Reshaping a minibinder against an HPt domain

A histidine on a helix, with a phenylalanine one turn before it and a glycine one turn after, was the landmark of this binding site. It belonged to an HPt domain-containing protein from Eubacteriales, the target, with this sequence: MQRTDRAAFGISDFYEAVGGDLDEVIDRLEDLDMVKENLLDFSEDTAYAELTENLRKNDSKDAFRAAHTLKGICYTFGIGRLGDSAAAICEELRRGAFPTGEMTERLTKEYDLVIRAIGRLRDGR

The starting design was a two-helix minibinder of 66 residues: MERRRRKKKEKFERLLERLRKYISELVEEDLRFGKDGDGDNREWYERAFEELLEFFERFFERYLGR

In silico complex, binder last:
């Protein structure tokens, strides 16, 4: 069983890998090349890092803001699984609670999944 | 050269307008769903809205100028 190294990993494969909705993203953003360029820069966004840092510092207001920002970015790009994990944390903070360890573990797992999928998109494999 | 840069700028401005509408709808839904009259929450959402716009403007600057 041999896959060619030039088997394309394209934007459609990316959305399948992250559990997103490519049709919705096309409808919203229209330009798939621009979508790809923005996705390749996704790791440069600081919302995830700010969320984890502010949770560690017990800064609920700044953690809420970072979670909300991450949710918004994810939903704009159609990355619904990571967006949902950020939304769940956002909801806990709104209620005056901090997320559980399982919730933060899920956030990290979904973020790593997206970052790995972006790497595959960048490499085309 | 100037013509190509102007075309990229026009394309991004149209996209930014569509994104602004979408992001506004997301923030409005959060205000309706999560708010029961707390003025502090409104400011949190307004700052979140501006951060989303700044996020996309940073991508515009990189995409347009580089």
């Amino acid at each position: 069983m041999q896959r060619t190294d030039r088997a394309a990993f394209g934007i459609s494969d990316f959305y399948e890998a992250v559990g997103g909705d490519l049709d919705e993203v096309i409808d919203r953003l229209e330009d798939l090349d621009m979508v790809k360029e923005n996705l390749l820069d996704f790791s440069e966004d600081t919302a995830y890092a700010e969320l984890t840092e502010n949770l560690r510092k017990n800064d609920s207001k700044d953690a809420f803001r970072a979670a909300h920002t991450l949710k918004g970015i994810c939903y704009t790009f159609g990355i619904g699984r990571l967006g949902d994990s950020a939304a769940a944390i956002c909801e806990e903070l709104r209620r005056g609670a901090f997320p559980t360890g399982e919730m933060t573990e899920r956030l990290t797992k979904e973020y790593d999944l997206v970052i790995r999928a972006i790497g595959r998109l960048r490499d085309g494999r | 050269m100037e013509r190509r840069r102007r075309k990229k700028k026009e394309k991004f401005e149209r996209l930014l307008e569509r994104l602004r509408k979408y992001i506004s709808e997301l923030v409005e839904e959060d205000l309706r769903f999560g708010k029961d009259g707390d003025g502090d929450n409104r400011e949190w959402y307004e700052r979140a809205f501006e951060e989303l716009l700044e996020f996309f403007e940073r991508f515009f600057e990189r995409y347009l100028g580089r």

All structures and binding effects here came from computation, not experiment. Each variant was compared with the parent sequence, the best design up to that point. Throughout, substituted residues are the binder's, and the partners they touch are the target's.

The first variant combined p.Tyr22Phe, p.Phe33Lys and p.Asp40Glu. On the first helix, Tyr22 lay against Arg28 and Thr76, hydrogen bonding to Arg28 and the Tyr75 backbone. Phe33 grazed Glu91 and Arg94, and Asp40 had no stable partner. The set was predicted to strengthen binding and was kept. Phe22 gave up the hydrogen bonds but rested on Arg28, Tyr75 and Thr76, while the other two gained nothing. The hydroxyl seemed dispensable, though no single substitution could be credited.

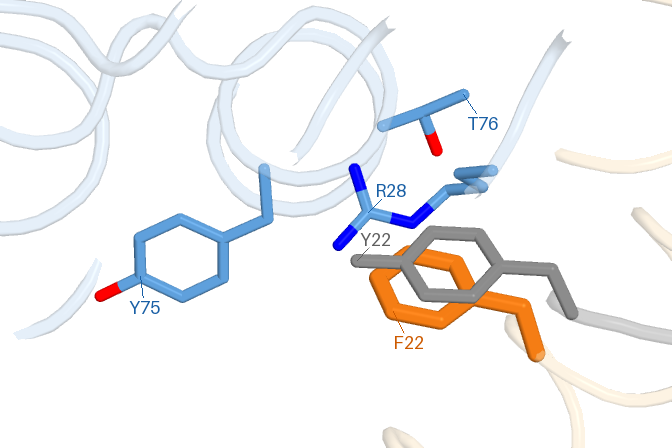
Binder p.Tyr22Phe, old side chain gray and new orange, with target Arg28, Tyr75 and Thr76 in blue. Only one of the repeated predictions is pictured each time, with dashes for its possible hydrogen bonds; the description keeps to bonds found in a majority of the models.

Next came p.Phe22Lys, p.Asp30Ser and p.Phe59Leu. Besides that Phe22 ring, these replaced Asp30, which bonded to the landmark His68 and to Lys71, and Phe59, which covered Glu37, Asn38 and Asp41. Predicted binding weakened sharply, and no reliable pose emerged. A positive charge beside target Arg28 and the loss of the aspartate's bonds were both plausible causes.

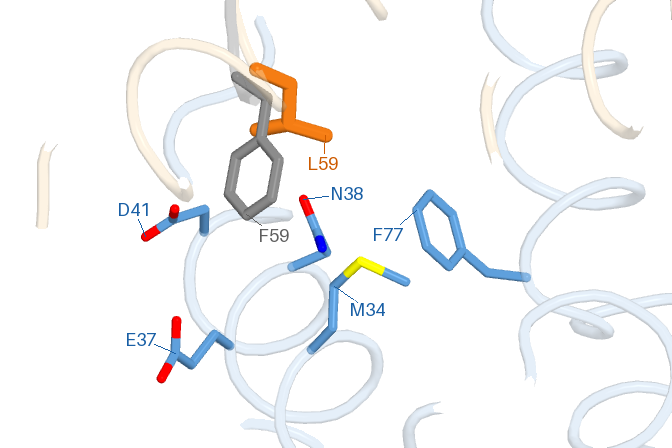
Binder p.Phe59Leu near target Glu37, Asn38 and Asp41.

The pair p.Val27Phe and p.Ala48Val approached target His68 from both helices: Val27 had brushed it, and Ala48 sat on it. This variant was predicted to strengthen binding and became the parent sequence. Phe27 reached His68, Lys71 and Gly72, Val48 met Arg65, His68 and Thr69, and binder Lys33 gained a salt bridge to Glu91. The larger nonpolar side chains probably filled spare room around the histidine.

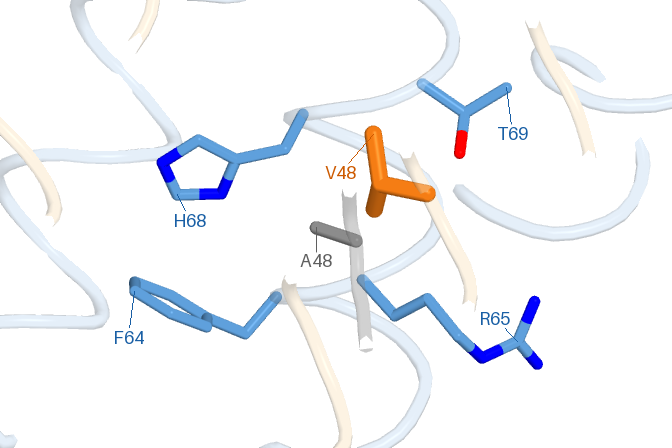
Binder p.Ala48Val with target Arg65, His68 and Thr69.

Another variant carried p.Arg18Lys and p.Asn41His. Arg18 paired with Glu30 and hydrogen bonded to the Asp27 backbone, while Asn41 had no lasting contact. Together they were predicted to weaken binding. Lys18 kept only the salt bridge, and His41 found Phe64. The lost backbone bond may have mattered, as may the slipping of binder Glu51 and Leu52 from target Thr69.

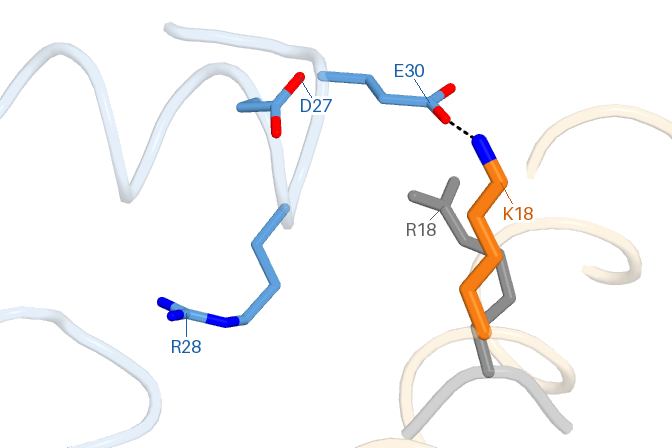
Binder p.Arg18Lys with target Asp27, Arg28 and Glu30.

Then came p.Leu15Gly, p.Glu43Tyr and p.Arg62Asn. Leu15 nestled against Leu29, Glu30 and Met34, Glu43 skimmed Lys61, and Arg62 formed a salt bridge with Asp41. Binding was predicted to weaken greatly, and the complex could not be modelled with confidence. Glycine removes a nonpolar contact and tends to destabilize helices, making it a reasonable suspect among the three.

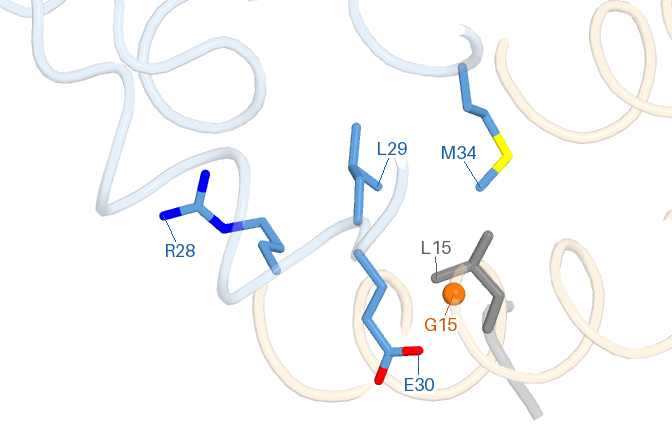
Binder p.Leu15Gly beside target Leu29, Glu30 and Met34.

On the second helix, p.Asn41Glu, p.Phe60Trp and p.Tyr63His were combined. Asn41 was free of the target, Phe60 touched Met34, and Tyr63 touched Met34 and Glu37 while hydrogen bonding to Asp31. The prediction was weaker binding. Neither Glu41 nor Trp60 held a contact, and His63 only grazed Glu37, so uncovering target Met34 was a likely cost.

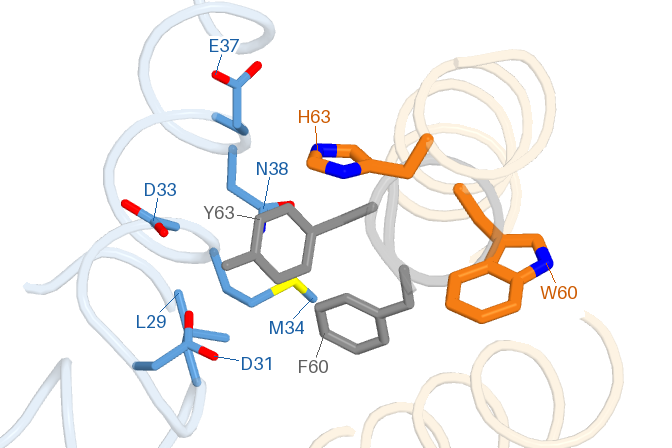
Binder p.Tyr63His and p.Phe60Trp around target Asp31, Met34 and Glu37.

The substitutions p.Arg18His and p.Phe59Gln replaced the arginine bonded to Asp27 and Glu30 and the ring lying on Asn38 and Asp41. They were predicted to weaken binding. His18 scarcely reached Glu30, and Gln59 scarcely reached Asn38. Histidine, shorter and mostly uncharged, was presumably a poor stand-in beside an acidic partner.

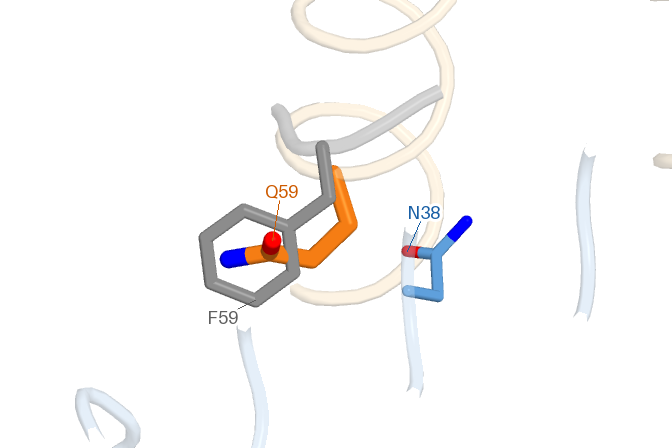
Binder p.Phe59Gln by target Asn38, with the old binder superimposed on the new pose.

With p.Arg18Phe and p.Lys33Asn, the same arginine changed alongside Lys33, which paired with Glu91 and leaned on Arg94. Here modelled binding weakened severely. Phe18 lay on Arg28, and Asn33 lost touch with the target. Giving up salt bridges at two widely separated points may have loosened the first helix.

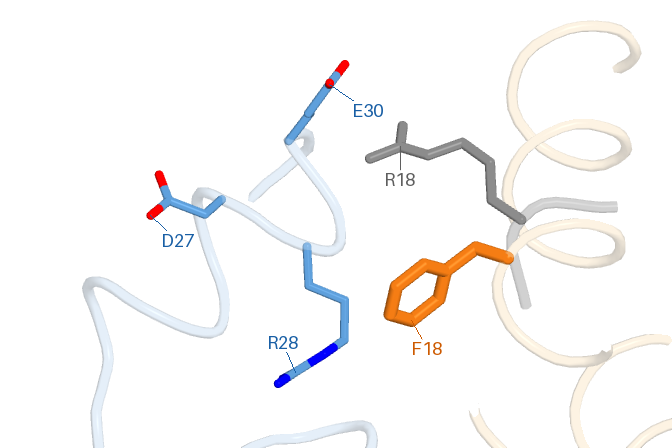
Binder p.Arg18Phe with target Asp27, Arg28 and Glu30.

The next variant held p.Leu19Lys and p.Glu51Asn. Leu19 sat against Arg28 and Leu29, while Glu51 made a salt bridge to Arg65 and a hydrogen bond to Thr69. The pair was predicted to weaken binding greatly and gave no trustworthy pose. Charge offered a possible explanation, since a lysine arrived beside one target arginine as another lost its acidic partner.

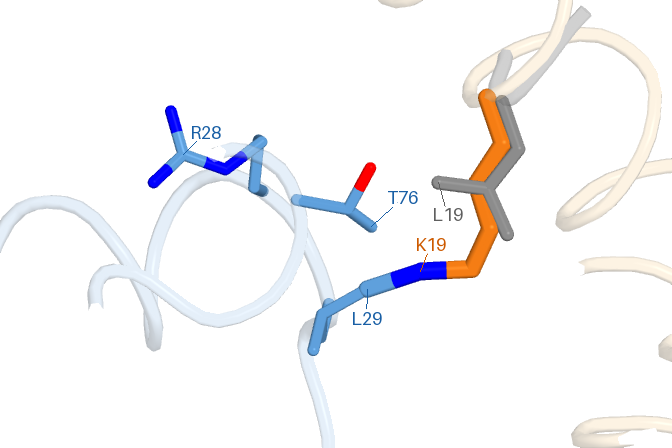
Binder p.Leu19Lys near target Arg28, Leu29 and Thr76.

That leucine changed again in p.Lys11Arg, p.Leu19Val and p.Leu64Glu. Lys11 had lightly touched Glu30 and Asp31, and Leu64 had no regular partner. Predicted binding weakened. Arg11 gained a salt bridge to Asp31 and Glu64 stayed unengaged, but Val19 met Thr76 in place of Arg28 and Leu29. Valine perhaps lacked the reach for that patch.

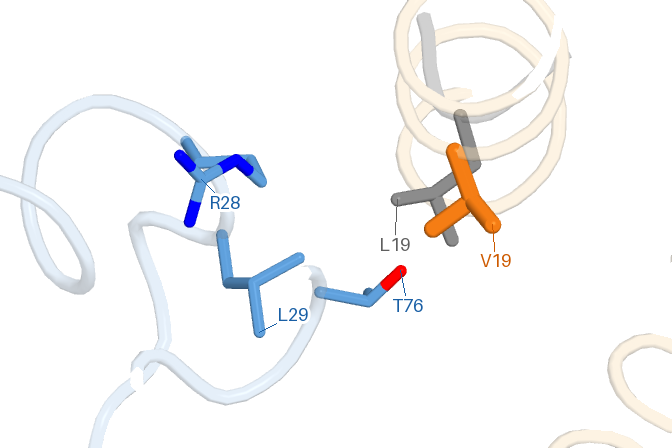
Binder p.Leu19Val near target Arg28, Leu29 and Thr76.

Early in the second helix came p.Trp44Ile, p.Tyr45Ile and p.Arg47Glu. Trp44 covered Phe64 and His68, Tyr45 had no persistent contact, and Arg47 pressed against the similarly charged Arg65. The trio was predicted to strengthen binding and was carried forward. Ile44 fitted against Lys61, Phe64 and Arg65, Ile45 met Phe64 and His68, and Glu47 formed a salt bridge with Arg65. Turning repulsion into attraction probably helped, though its share could not be separated from the new packing.

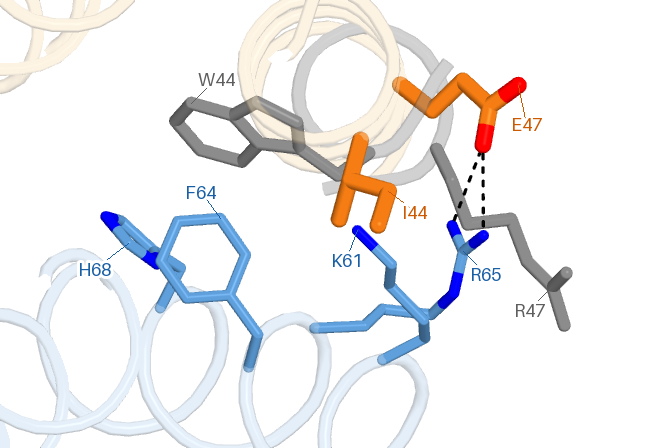
Binder p.Trp44Ile and p.Arg47Glu with target Lys61, Phe64, Arg65 and His68.

On this parent sequence, p.Arg18Lys and p.Asn41His recurred. Arg18 now engaged Arg28, including its backbone, as well as Glu30, and Asn41 touched Phe64. Predicted binding was essentially unchanged. Lys18 held Glu30 and bonded to the Asp27 backbone, while His41 reached Phe64 and Arg94. Retaining a backbone bond might explain why the pair was tolerated this time.

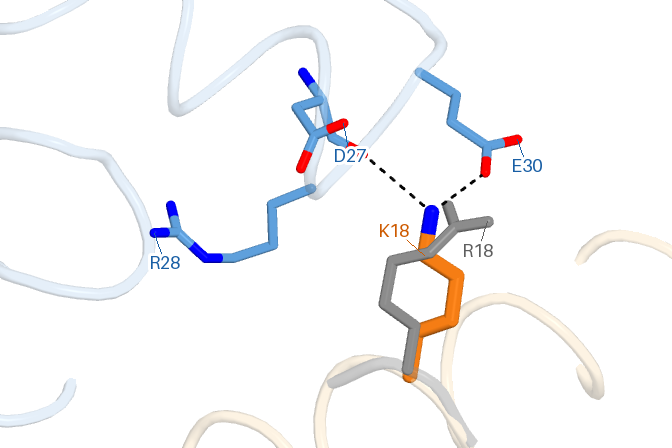
Binder p.Arg18Lys beside target Asp27, Arg28 and Glu30.

Another combination was p.Glu17Ala, p.Asp38Ser and p.Asn41His. Glu17 and the loop residue Asp38 had no settled partners, and Asn41 lay on Phe64. Computed binding stayed about level. Ala17 and Ser38 remained unengaged, and His41 again added Arg94, a contact that seemed to count for little.

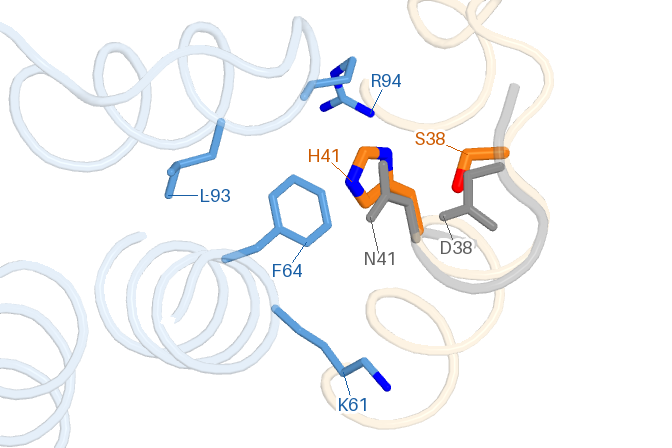
Binder p.Asn41His and p.Asp38Ser near target Phe64 and Arg94.

Then p.Asn41His was paired with p.Phe59Lys, replacing the asparagine on Phe64 and a ring that now touched Met34, Glu37 and Asn38. Binding was predicted to strengthen, and both entered the parent sequence. His41 behaved as before, while Lys59 lay along Asn38 and formed a salt bridge with Asp45. A long, positive side chain plausibly suited this acidic area, although the lysine was never tested alone.

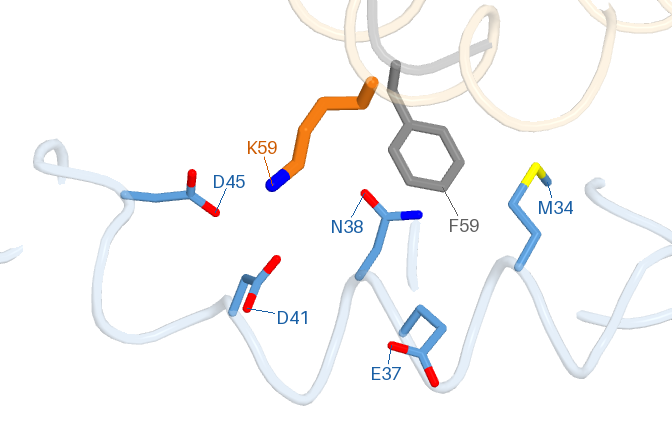
Binder p.Phe59Lys with target Asn38, Asp41 and Asp45.

The following variant carried p.Phe27Asn, p.Lys33Arg and p.Leu52His. Phe27 rested on His68, Lys33 on Glu91 and Arg94, and Leu52 on Gly72 and Ile73. These substitutions were predicted to weaken binding. Asn27 hardly met His68, Arg33 kept the Glu91 salt bridge but neared the positive Lys71, and His52 kept leucine's neighbors. Lost packing, repulsion and a polar ring on a nonpolar patch could each have contributed.

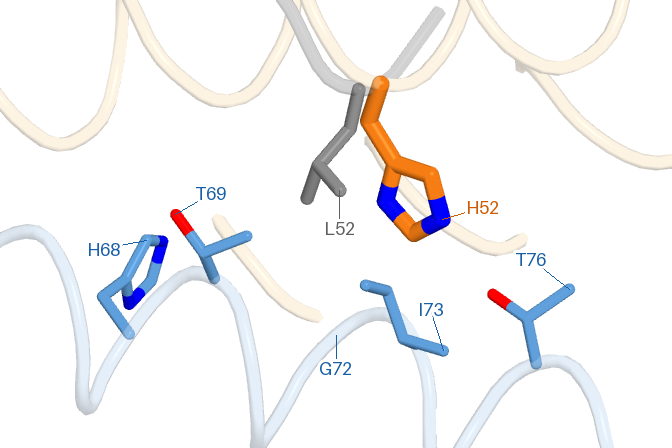
Binder p.Leu52His over target Gly72 and Ile73.

Next were p.Leu26Gln and p.Phe56Val. Leu26 contacted Lys71 and Tyr75, and Phe56 spanned Ile73, Thr76 and Phe77. Much weaker binding was predicted. Gln26 merely brushed Tyr75, as Val56 did Thr76, suggesting that the middle of the interface depended on large nonpolar side chains.

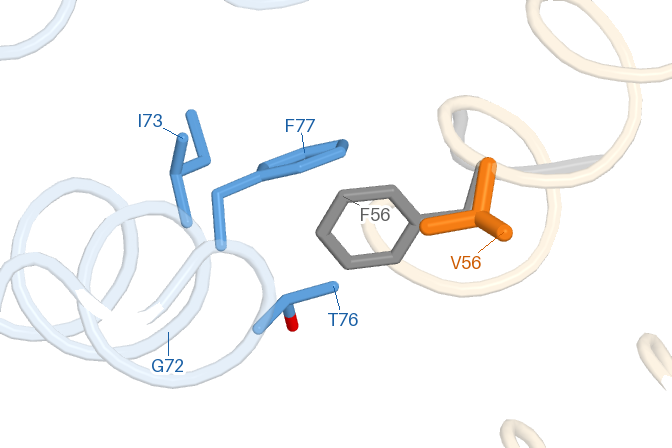
Binder p.Phe56Val with target Ile73, Thr76 and Phe77.

The pair p.Leu15Trp and p.Asp36Tyr changed a leucine seated on Leu29 and Met34 and a loop aspartate without a stable partner. It was predicted to weaken binding. Trp15 hydrogen bonded to the Leu29 backbone and lay on Asp31 and Met34, while Tyr36 found no partner. The bulky ring may have displaced its neighbors, since binder Leu19 left Arg28 and binder Phe60 left Leu29 and Asn38.

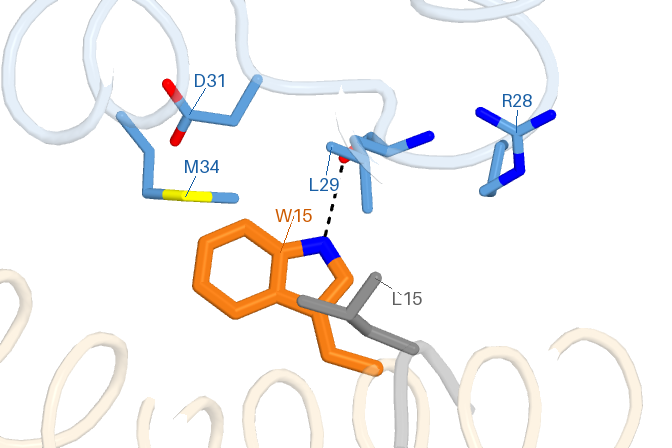
Binder p.Leu15Trp beside target Leu29, Asp31 and Met34.

In p.Phe56Ala and p.Lys59Gln, the ring spanning Ile73, Thr76 and Phe77 changed together with the lysine on Asn38 and Asp45. Predicted binding weakened drastically. Ala56 no longer reached the target, and Gln59 kept Asn38 but lost the salt bridge. Both losses probably mattered, and the result echoed the earlier shortening of binder Phe56.

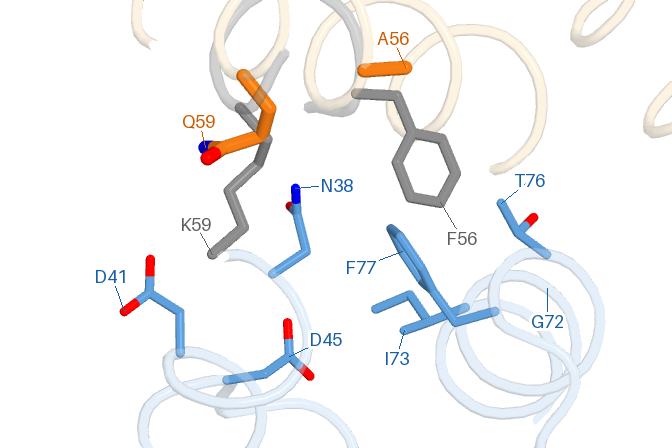
Binder p.Lys59Gln and p.Phe56Ala with target Asn38, Asp45, Ile73, Thr76 and Phe77.

The best design was therefore the variant that added p.Asn41His and p.Phe59Lys to the inherited p.Tyr22Phe, p.Val27Phe, p.Phe33Lys, p.Asp40Glu, p.Trp44Ile, p.Tyr45Ile, p.Arg47Glu and p.Ala48Val. Its interface was modelled confidently, and it was predicted to bind far more strongly than the start. Its sequence was: MERRRRKKKEKFERLLERLRKFISELFEEDLRKGKDGDGEHREIIEEVFEELLEFFERKFERYLGR

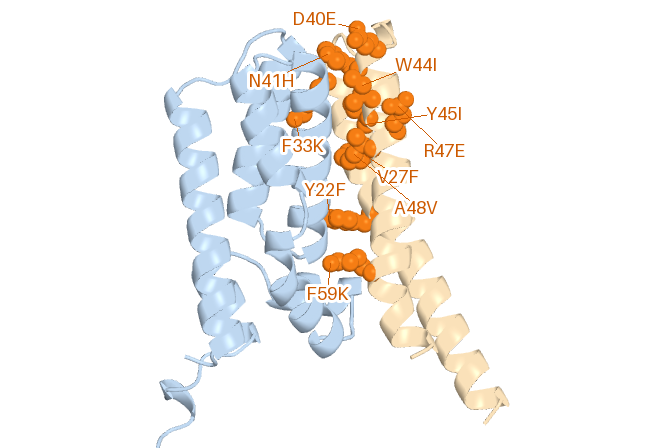
The final complex, target pale blue and binder pale orange, with side chains that differ from the start as orange spheres.

Above all, the predictions favored a well-fitted nonpolar center. Binder Leu15, Leu19, Phe22 and Leu26 covered target Arg28, Leu29, Met34 and Tyr75, while binder Leu52, Phe56 and Phe60 covered target Gly72, Ile73, Thr76 and Phe77. Around target His68 and Phe64, they favored an aromatic ring at binder position 27 and branched nonpolar side chains at 44, 45 and 48.

Around that center they favored complementary charges: positive at binder positions 18, 33 and 59, facing target Glu30, Glu91 and Asp45, and negative at 30, 40 and 47, facing target Lys71, Lys61 and Arg65. Because substitutions always came in groups, these preferences remained inferences. The predictions argued against shrinking binder Phe56 or Leu19, placing glycine or tryptophan at position 15, removing the outer salt bridges, and putting polar or charged side chains into the nonpolar center.